The target is a STAS/SEC14 domain-containing protein.

Target sequence: MLRPDLTEIEVVGQVLCVKLKNVWTKGFVAQVDNHCQELVQSIKHQPWAAYIDIRDWIMPSIEALDGFQRIYDWCAQNNQTHEATVCRFDTQKQIIGDVSSYTPEFHYFTQQSAEAVIWLNKQGFEFTLPANFK

Starting binder sequence: SKEVKKAYLKLLDEYVKVDEKLEKEEKKRKKNGKKDEEIDKKIAKYQKILAKDNKKLYEYMEEIDKLDKEEKKLNQ

Modelled complex:
């Protein structure tokens, strides 16, 4: 079971919803990598998207950044087509942008959860965001 | 701006080192299978340090964001 003080993860329709909290170490990033791969097995045969909330996330150790890049690379190779990322600070946006495999057309950044949901719906990924991700 | 970023990175290094020490003590507790007051005291100590460092790291990140926005305005 992943530590609830660091993350919440749920698949809703064809959208993987992930909330990042606090500091993620290299080891924890690897745990999330494995868990997300398991969760998307049921949806990855068709295009799917991610809703990512990093508002409470702290810049990780340098060692952890390679793990994030591996996650993004795997997801892109396994039918993830779009991501909406909800951030509070430009530093958070910059870090994720640096490790992301997606171009700006397919990776939307916003400071508002509702805007992320609207954008994903417009890209063909309709879902109801669970309350704990708002 | 550079000074705050340096302080952030130094504190993040401390956080990672303390987190590693906490992990080692938690493994010792699990492996021993019985209560050990010294291990429990160390775990509580490290958890307090990590909570304090986490709060300060978030404050640094907020300050860095503010300063970077001010720099962008000056460079327009």

Every structure and change in binding described here is a computer prediction, with nothing measured in the lab.

## Round 1

What do Y8F, L12H, D19A and K24D do to the starting binder?

Predicted binding is improved, and this becomes the working design. Phe8 stays against target Ile58 and Met59 but, lacking a hydroxyl, loses the hydrogen bond to Met59's backbone. His12 now bonds to that backbone, which leucine only grazed. Binder Val16 and Glu23 also gain contact with target Ser61 and Thr25, respectively. No single mutation can take the credit.

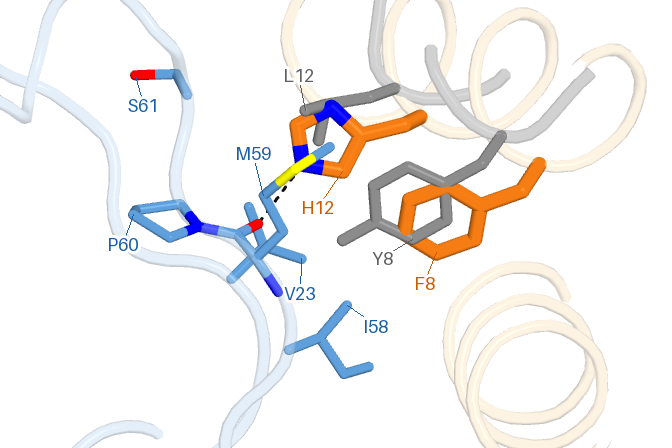
L12H and Y8F, old side chains gray and new ones orange, with target Val23, Ile58 and Met59 in blue. Throughout, dashed lines are the polar contacts of just the one model drawn; some don't hold up in repeat predictions, and the text doesn't count them.

## Round 2

How do E38K, D53E and D65E fare?

They greatly reduce predicted binding. Positions 38 and 53 lie off the interface, and Glu65 still meets target Phe89 and Asp90. Binder Tyr58 trades hydrogen bonds with target Arg55 and Arg88 for one to Asp56's backbone, possibly a poor exchange.

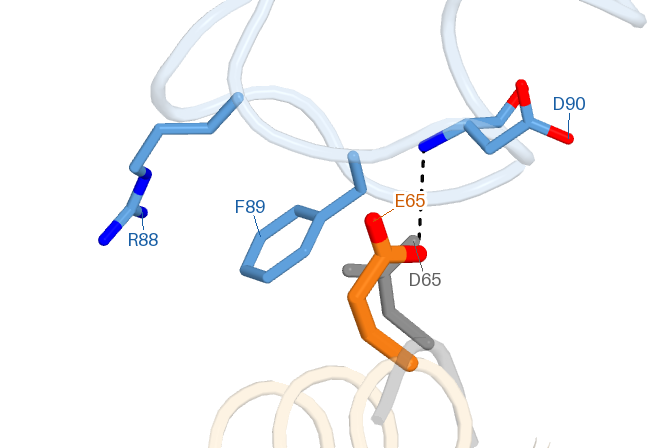
D65E beside target Arg88, Phe89 and Asp90.

## Round 3

What follows from Y15N, E26L and Y58M?

The trio improves predicted binding and joins the working design. Met58 gives up tyrosine's hydrogen bonds but still lies against target Asp56 and Phe89, where its flexibility may ease the fit. Leu26 settles against target Arg3, while Asn15 largely releases Val23. Binder Asn54 now reaches target Ile58, and Met61 reaches Gln92.

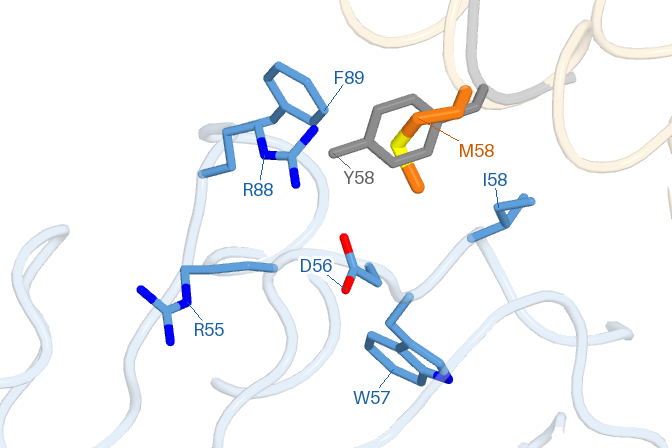
Y58M among target Arg55, Asp56, Ile58 and Phe89.

## Round 4

Where do F8M, L26F, N54V and E62L lead?

Predicted binding is sharply reduced. Positions 26, 54 and 62 keep their partners, but Met8 leaves target Ile58 and only brushes Met59. Binder Met61 leaves Ile58 too, so poorer coverage of this hydrophobic patch is a plausible cause.

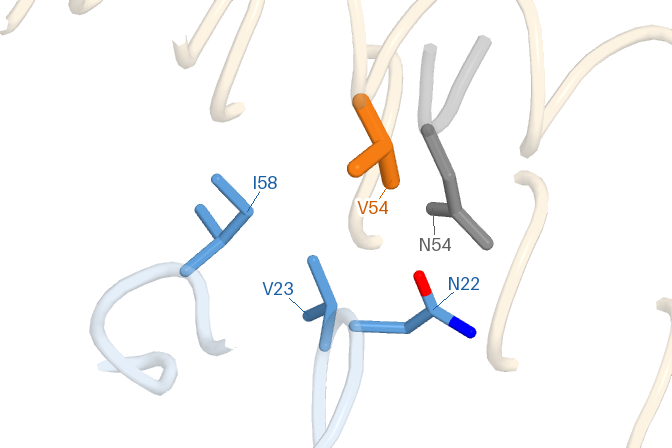
N54V near target Asn22, Val23 and Ile58.

## Round 5

What about A19I, L22Y, L50I and L57V?

The result is much reduced predicted binding. The binder shifts: Ile19 gains target Val23 and Val57 keeps Ile58, but Phe8 loses Ile58. Tyr22 scarcely reaches target Arg3, and binder Leu26 lets go of it. The reshaped side chains may seat the helices less well.

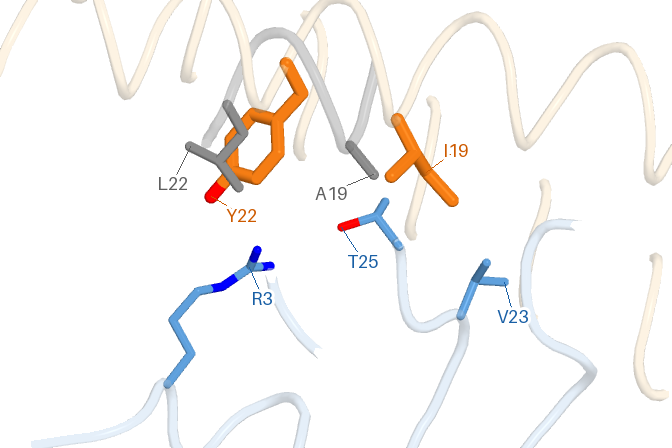
L22Y and A19I with target Arg3, Val23 and Thr25.

## Round 6

How does the design respond to A7K, K27A and D65E?

Predicted binding is essentially unchanged, so the working design stays. Positions 7 and 27 have no steady partner. Glu65, like aspartate, bonds to the backbone of target Asp90 while sitting near its negative charge. A new salt bridge from binder Glu62 to target Arg88 brings no evident benefit.

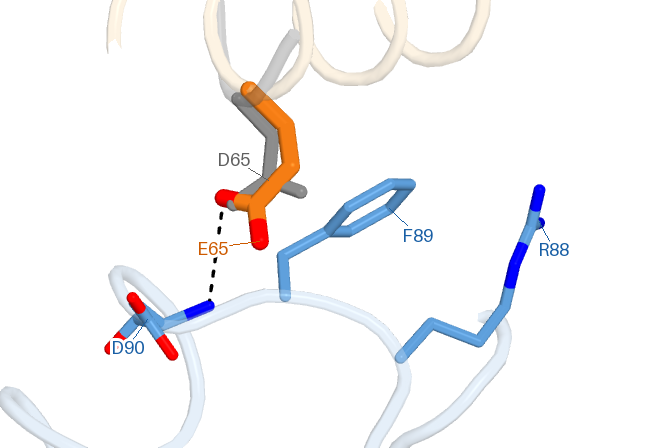
D65E next to target Arg88, Phe89 and Asp90.

## Round 7

And if K27A and D65E come with E37P?

Again, predicted binding is about unchanged. Proline can disrupt a helix but seems tolerated at position 37, off the interface. Glu65 keeps aspartate's contacts, and binder Glu62 again pairs with target Arg88.

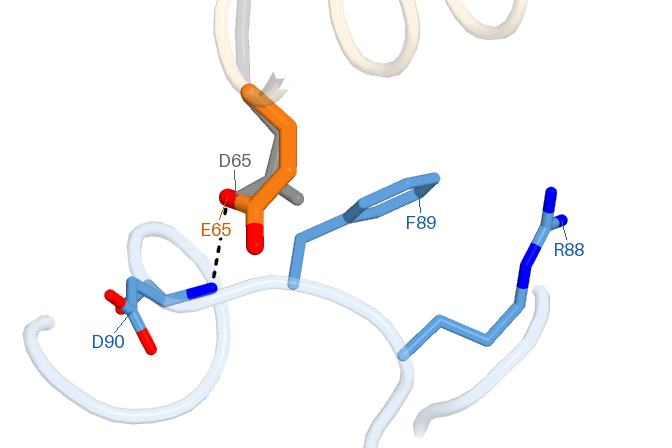
Target Arg88, Phe89 and Asp90 around D65E.

## Round 8

What comes of H12L, A19Q, D65E and L67E?

They leave predicted binding roughly unchanged. Leu12 cannot hydrogen-bond to target Met59 but rests against it and Val23. Gln19 adds hydrogen bonds to target Arg3 and Val23's backbone, while binder Glu23 swaps Thr25 for Arg3. Glu65 keeps its partners and Glu67 has none. Gains and losses may cancel.

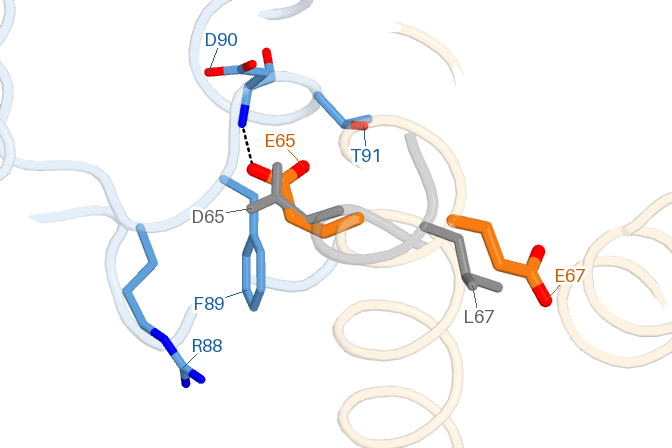
D65E and L67E with target Phe89, Asp90 and Thr91.

## Round 9

What is the effect of F8Y, E23D, L50Y and L57F?

Predicted binding is severely reduced, and the binder cannot be placed reliably. Shorter Asp23 might miss target Thr25, or Phe57 might crowd target Ile58, but there are no dependable contacts to test either idea.

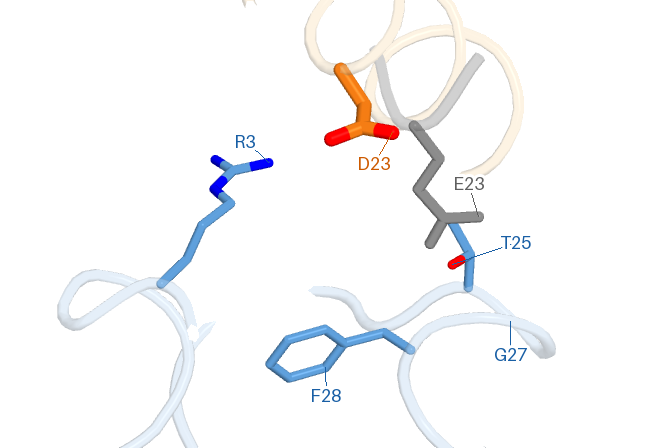
E23D with target Arg3, Thr25 and Phe28.

## Round 10

How does K21L do alongside E37P and D65E?

With predicted binding practically unchanged, none is kept. Positions 21 and 37 make no steady target contact, and Glu65 preserves aspartate's charge and its contacts with target Phe89 and Asp90.

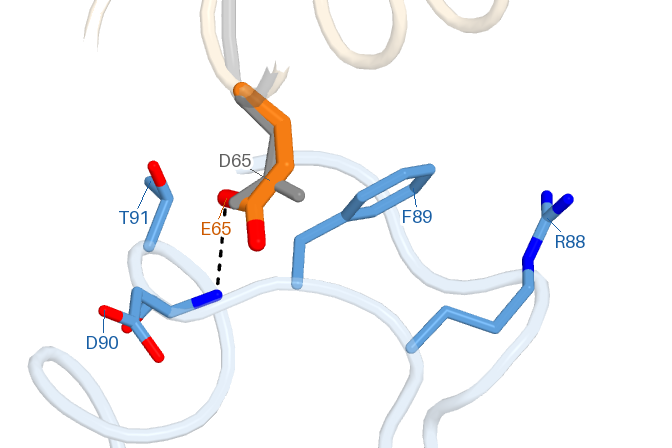
D65E alongside target Arg88 through Thr91.

## Round 11

What happens with E20K, L22E and N54Q?

A large reduction in predicted binding follows. Glu22 replaces leucine's nonpolar contact with target Arg3 by a salt bridge, which may not repay the cost of shedding water. Gln54 keeps target Asn22 and Ile58. Lys20 only skims target Thr25, against which binder Glu23 no longer packs.

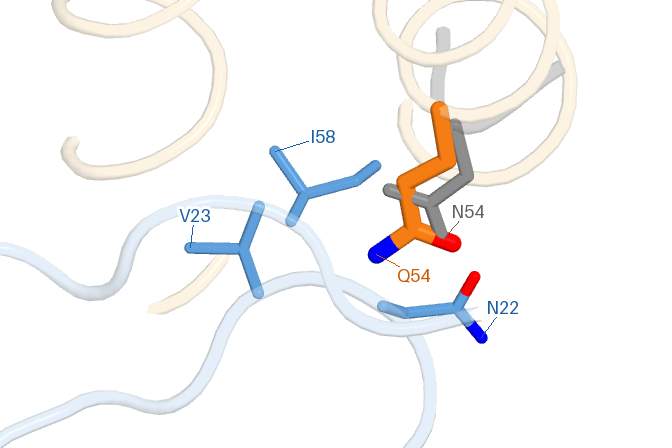
N54Q beside target Asn22, Val23 and Ile58.

## Round 12

How do L50F, L57F, M61L and D65E play out?

Predicted binding is strongly reduced. Phe50 gains target Leu6, Asn22 and Val23, and Phe57 adds Met59. However, branched Leu61 exchanges target Ile58 and Gln92 for Thr91, and binder Phe8 also loses Ile58. The added contact apparently cannot make up for a disturbed fit there.

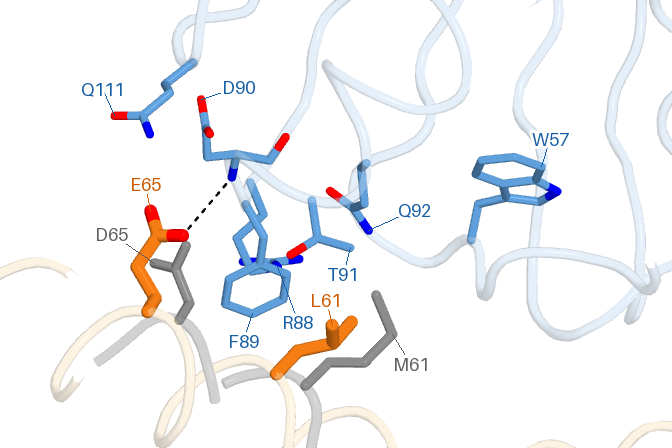
M61L and D65E among target Phe89, Asp90, Thr91 and Gln92.

## Round 13

What do F8R, V16I and E23Q bring?

They reduce predicted binding substantially. Arg8 abandons target Ile58 and Met59, probably because its charge suits that greasy surface poorly. Ile16 moves from target Ser61 to Val23 and Thr25, while Gln23 loses the hydrogen bond to Thr25.

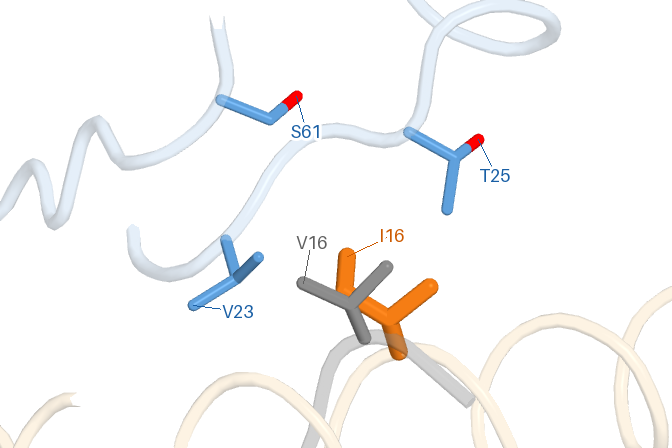
V16I with target Val23, Thr25 and Ser61.

## Round 14

What if the mutations are F8N, L9N, H12V and N54H?

Here predicted binding is greatly reduced. Polar Asn8 and Asn9 make no steady contact, and Val12 leaves target Met59 for Pro60. His54 adds a hydrogen bond to the backbone of target Asp56, seemingly too little to offset uncovering Met59.

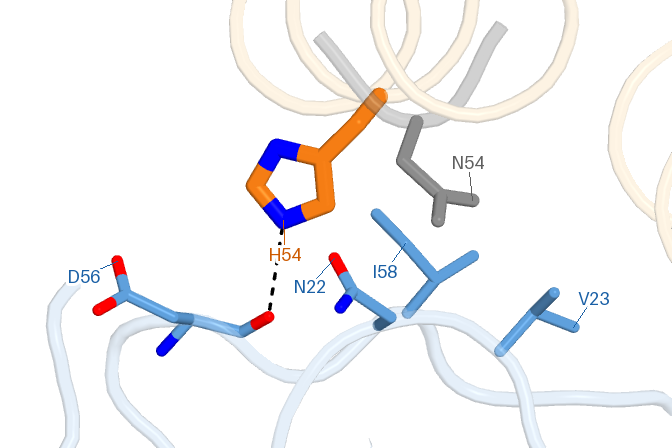
N54H near target Asn22, Asp56 and Ile58.

## Round 15

Where do F8V, E23V, L57I and E62R take the design?

Predicted binding is heavily reduced, and no trustworthy arrangement emerges to explain why. In principle, Val8 has less reach toward target Ile58 and Met59, and Val23 in the binder has no side-chain group to hydrogen-bond with target Thr25.

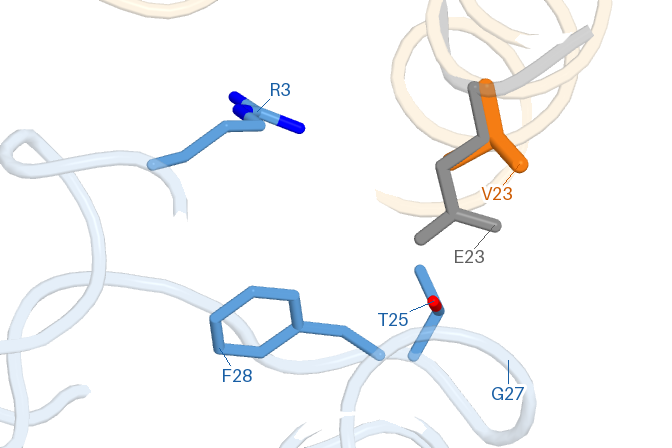
E23V laid onto the working design's pose, with target Arg3, Thr25 and Phe28.

## Round 16

How about K6A, H12L, V18T and M58K?

This set reduces predicted binding. Lys58 leaves target Asp56 and Phe89 for Ile58 and a hydrogen bond to Asn22. Leu12 loses the bond to target Met59, as binder Asp65 does to Asp90. Positions 6 and 18 lie off the interface.

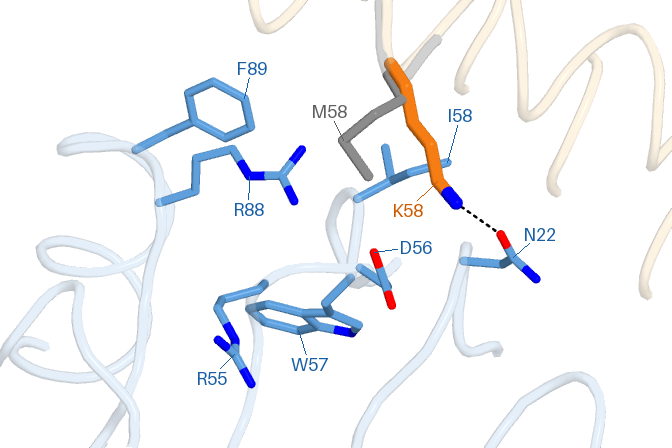
M58K among target Asn22, Asp56, Ile58 and Phe89.

## Round 17

What results from H12L, K56E and M58F?

Predicted binding is reduced. Phe58 lies against target Asp56, Trp57 and Ile58 but, like lysine, loses Phe89, while Glu56 has no partner. Leaving Phe89 may be costly, although both rounds also remove His12's hydrogen bond without the possible compensation seen in round 8.

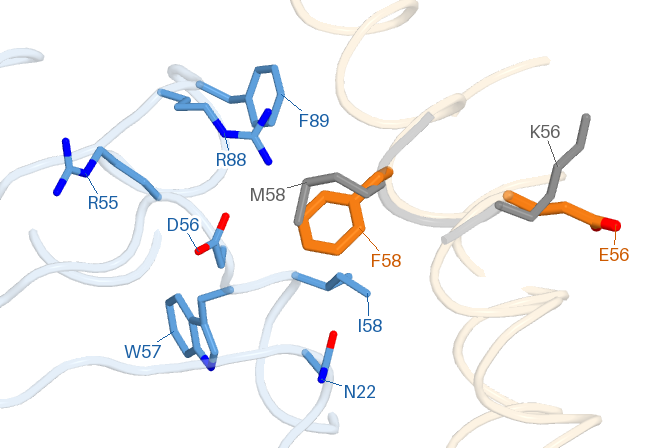
M58F and K56E with target Asp56, Trp57, Ile58 and Phe89.

## Round 18

What does restoring starting residues through F8Y, N15Y and A19D do?

It leaves predicted binding much reduced. Tyr8 keeps target Ile58 and Met59 without recovering its hydrogen bond, Tyr15 regains Val23, and Asp19 forms a salt bridge with Arg3. Losses may outweigh these gains: binder His12 no longer nestles against Met59, Val16 leaves Ser61, and Glu23 loses its bond to Thr25.

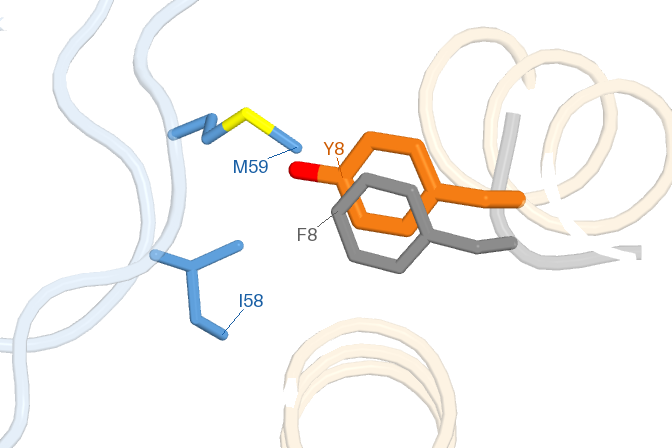
F8Y against target Ile58 and Met59.

## What the target wants

The best design overall carries Y8F, L12H, D19A and K24D from round 1 and Y15N, E26L and Y58M from round 3. Its predicted binding is greatly improved over the start, and its interface is modelled with confidence.

Final binder sequence: SKEVKKAFLKLHDENVKVAEKLEDELKKRKKNGKKDEEIDKKIAKYQKILAKDNKKLMEYMEEIDKLDKEEKKLNQ

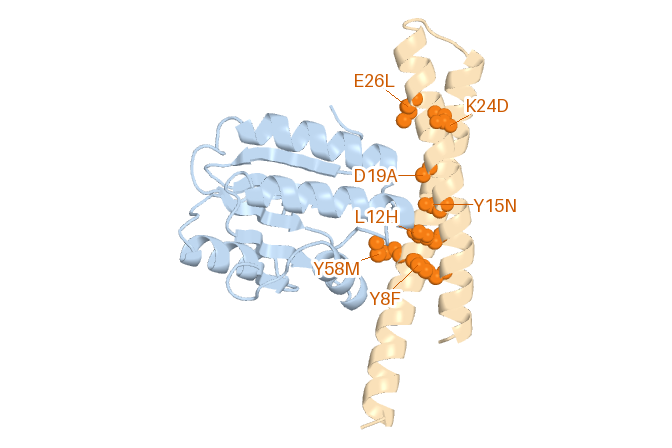
The final complex, target pale blue and binder pale orange, with side chains that differ from the start as orange spheres.

Because the mutations came in groups, preferences at single positions are inferences. The predictions favor hydrophobic cover for target Ile58 and Met59, supplied by aromatic Phe8, Leu57 and flexible Met61, with His12 bonding to the Met59 backbone. Around target Phe89 they favor methionines at binder positions 58 and 61, alongside Glu62, and in that setting accept either acidic residue at 65. Binder Leu22 and Leu26 offer nonpolar surface to target Arg3, while Val16 meets Ser61, Asn54 meets Asn22 and Ile58, and Glu23 hydrogen-bonds to Thr25.

The predictions disfavor small, polar or charged residues at binder position 8, lysine or an aromatic ring at 58, and combinations that replace Leu57 or pull Phe8 and Met61 off target Ile58. New salt bridges and extra bulk are no assurance of better predicted binding.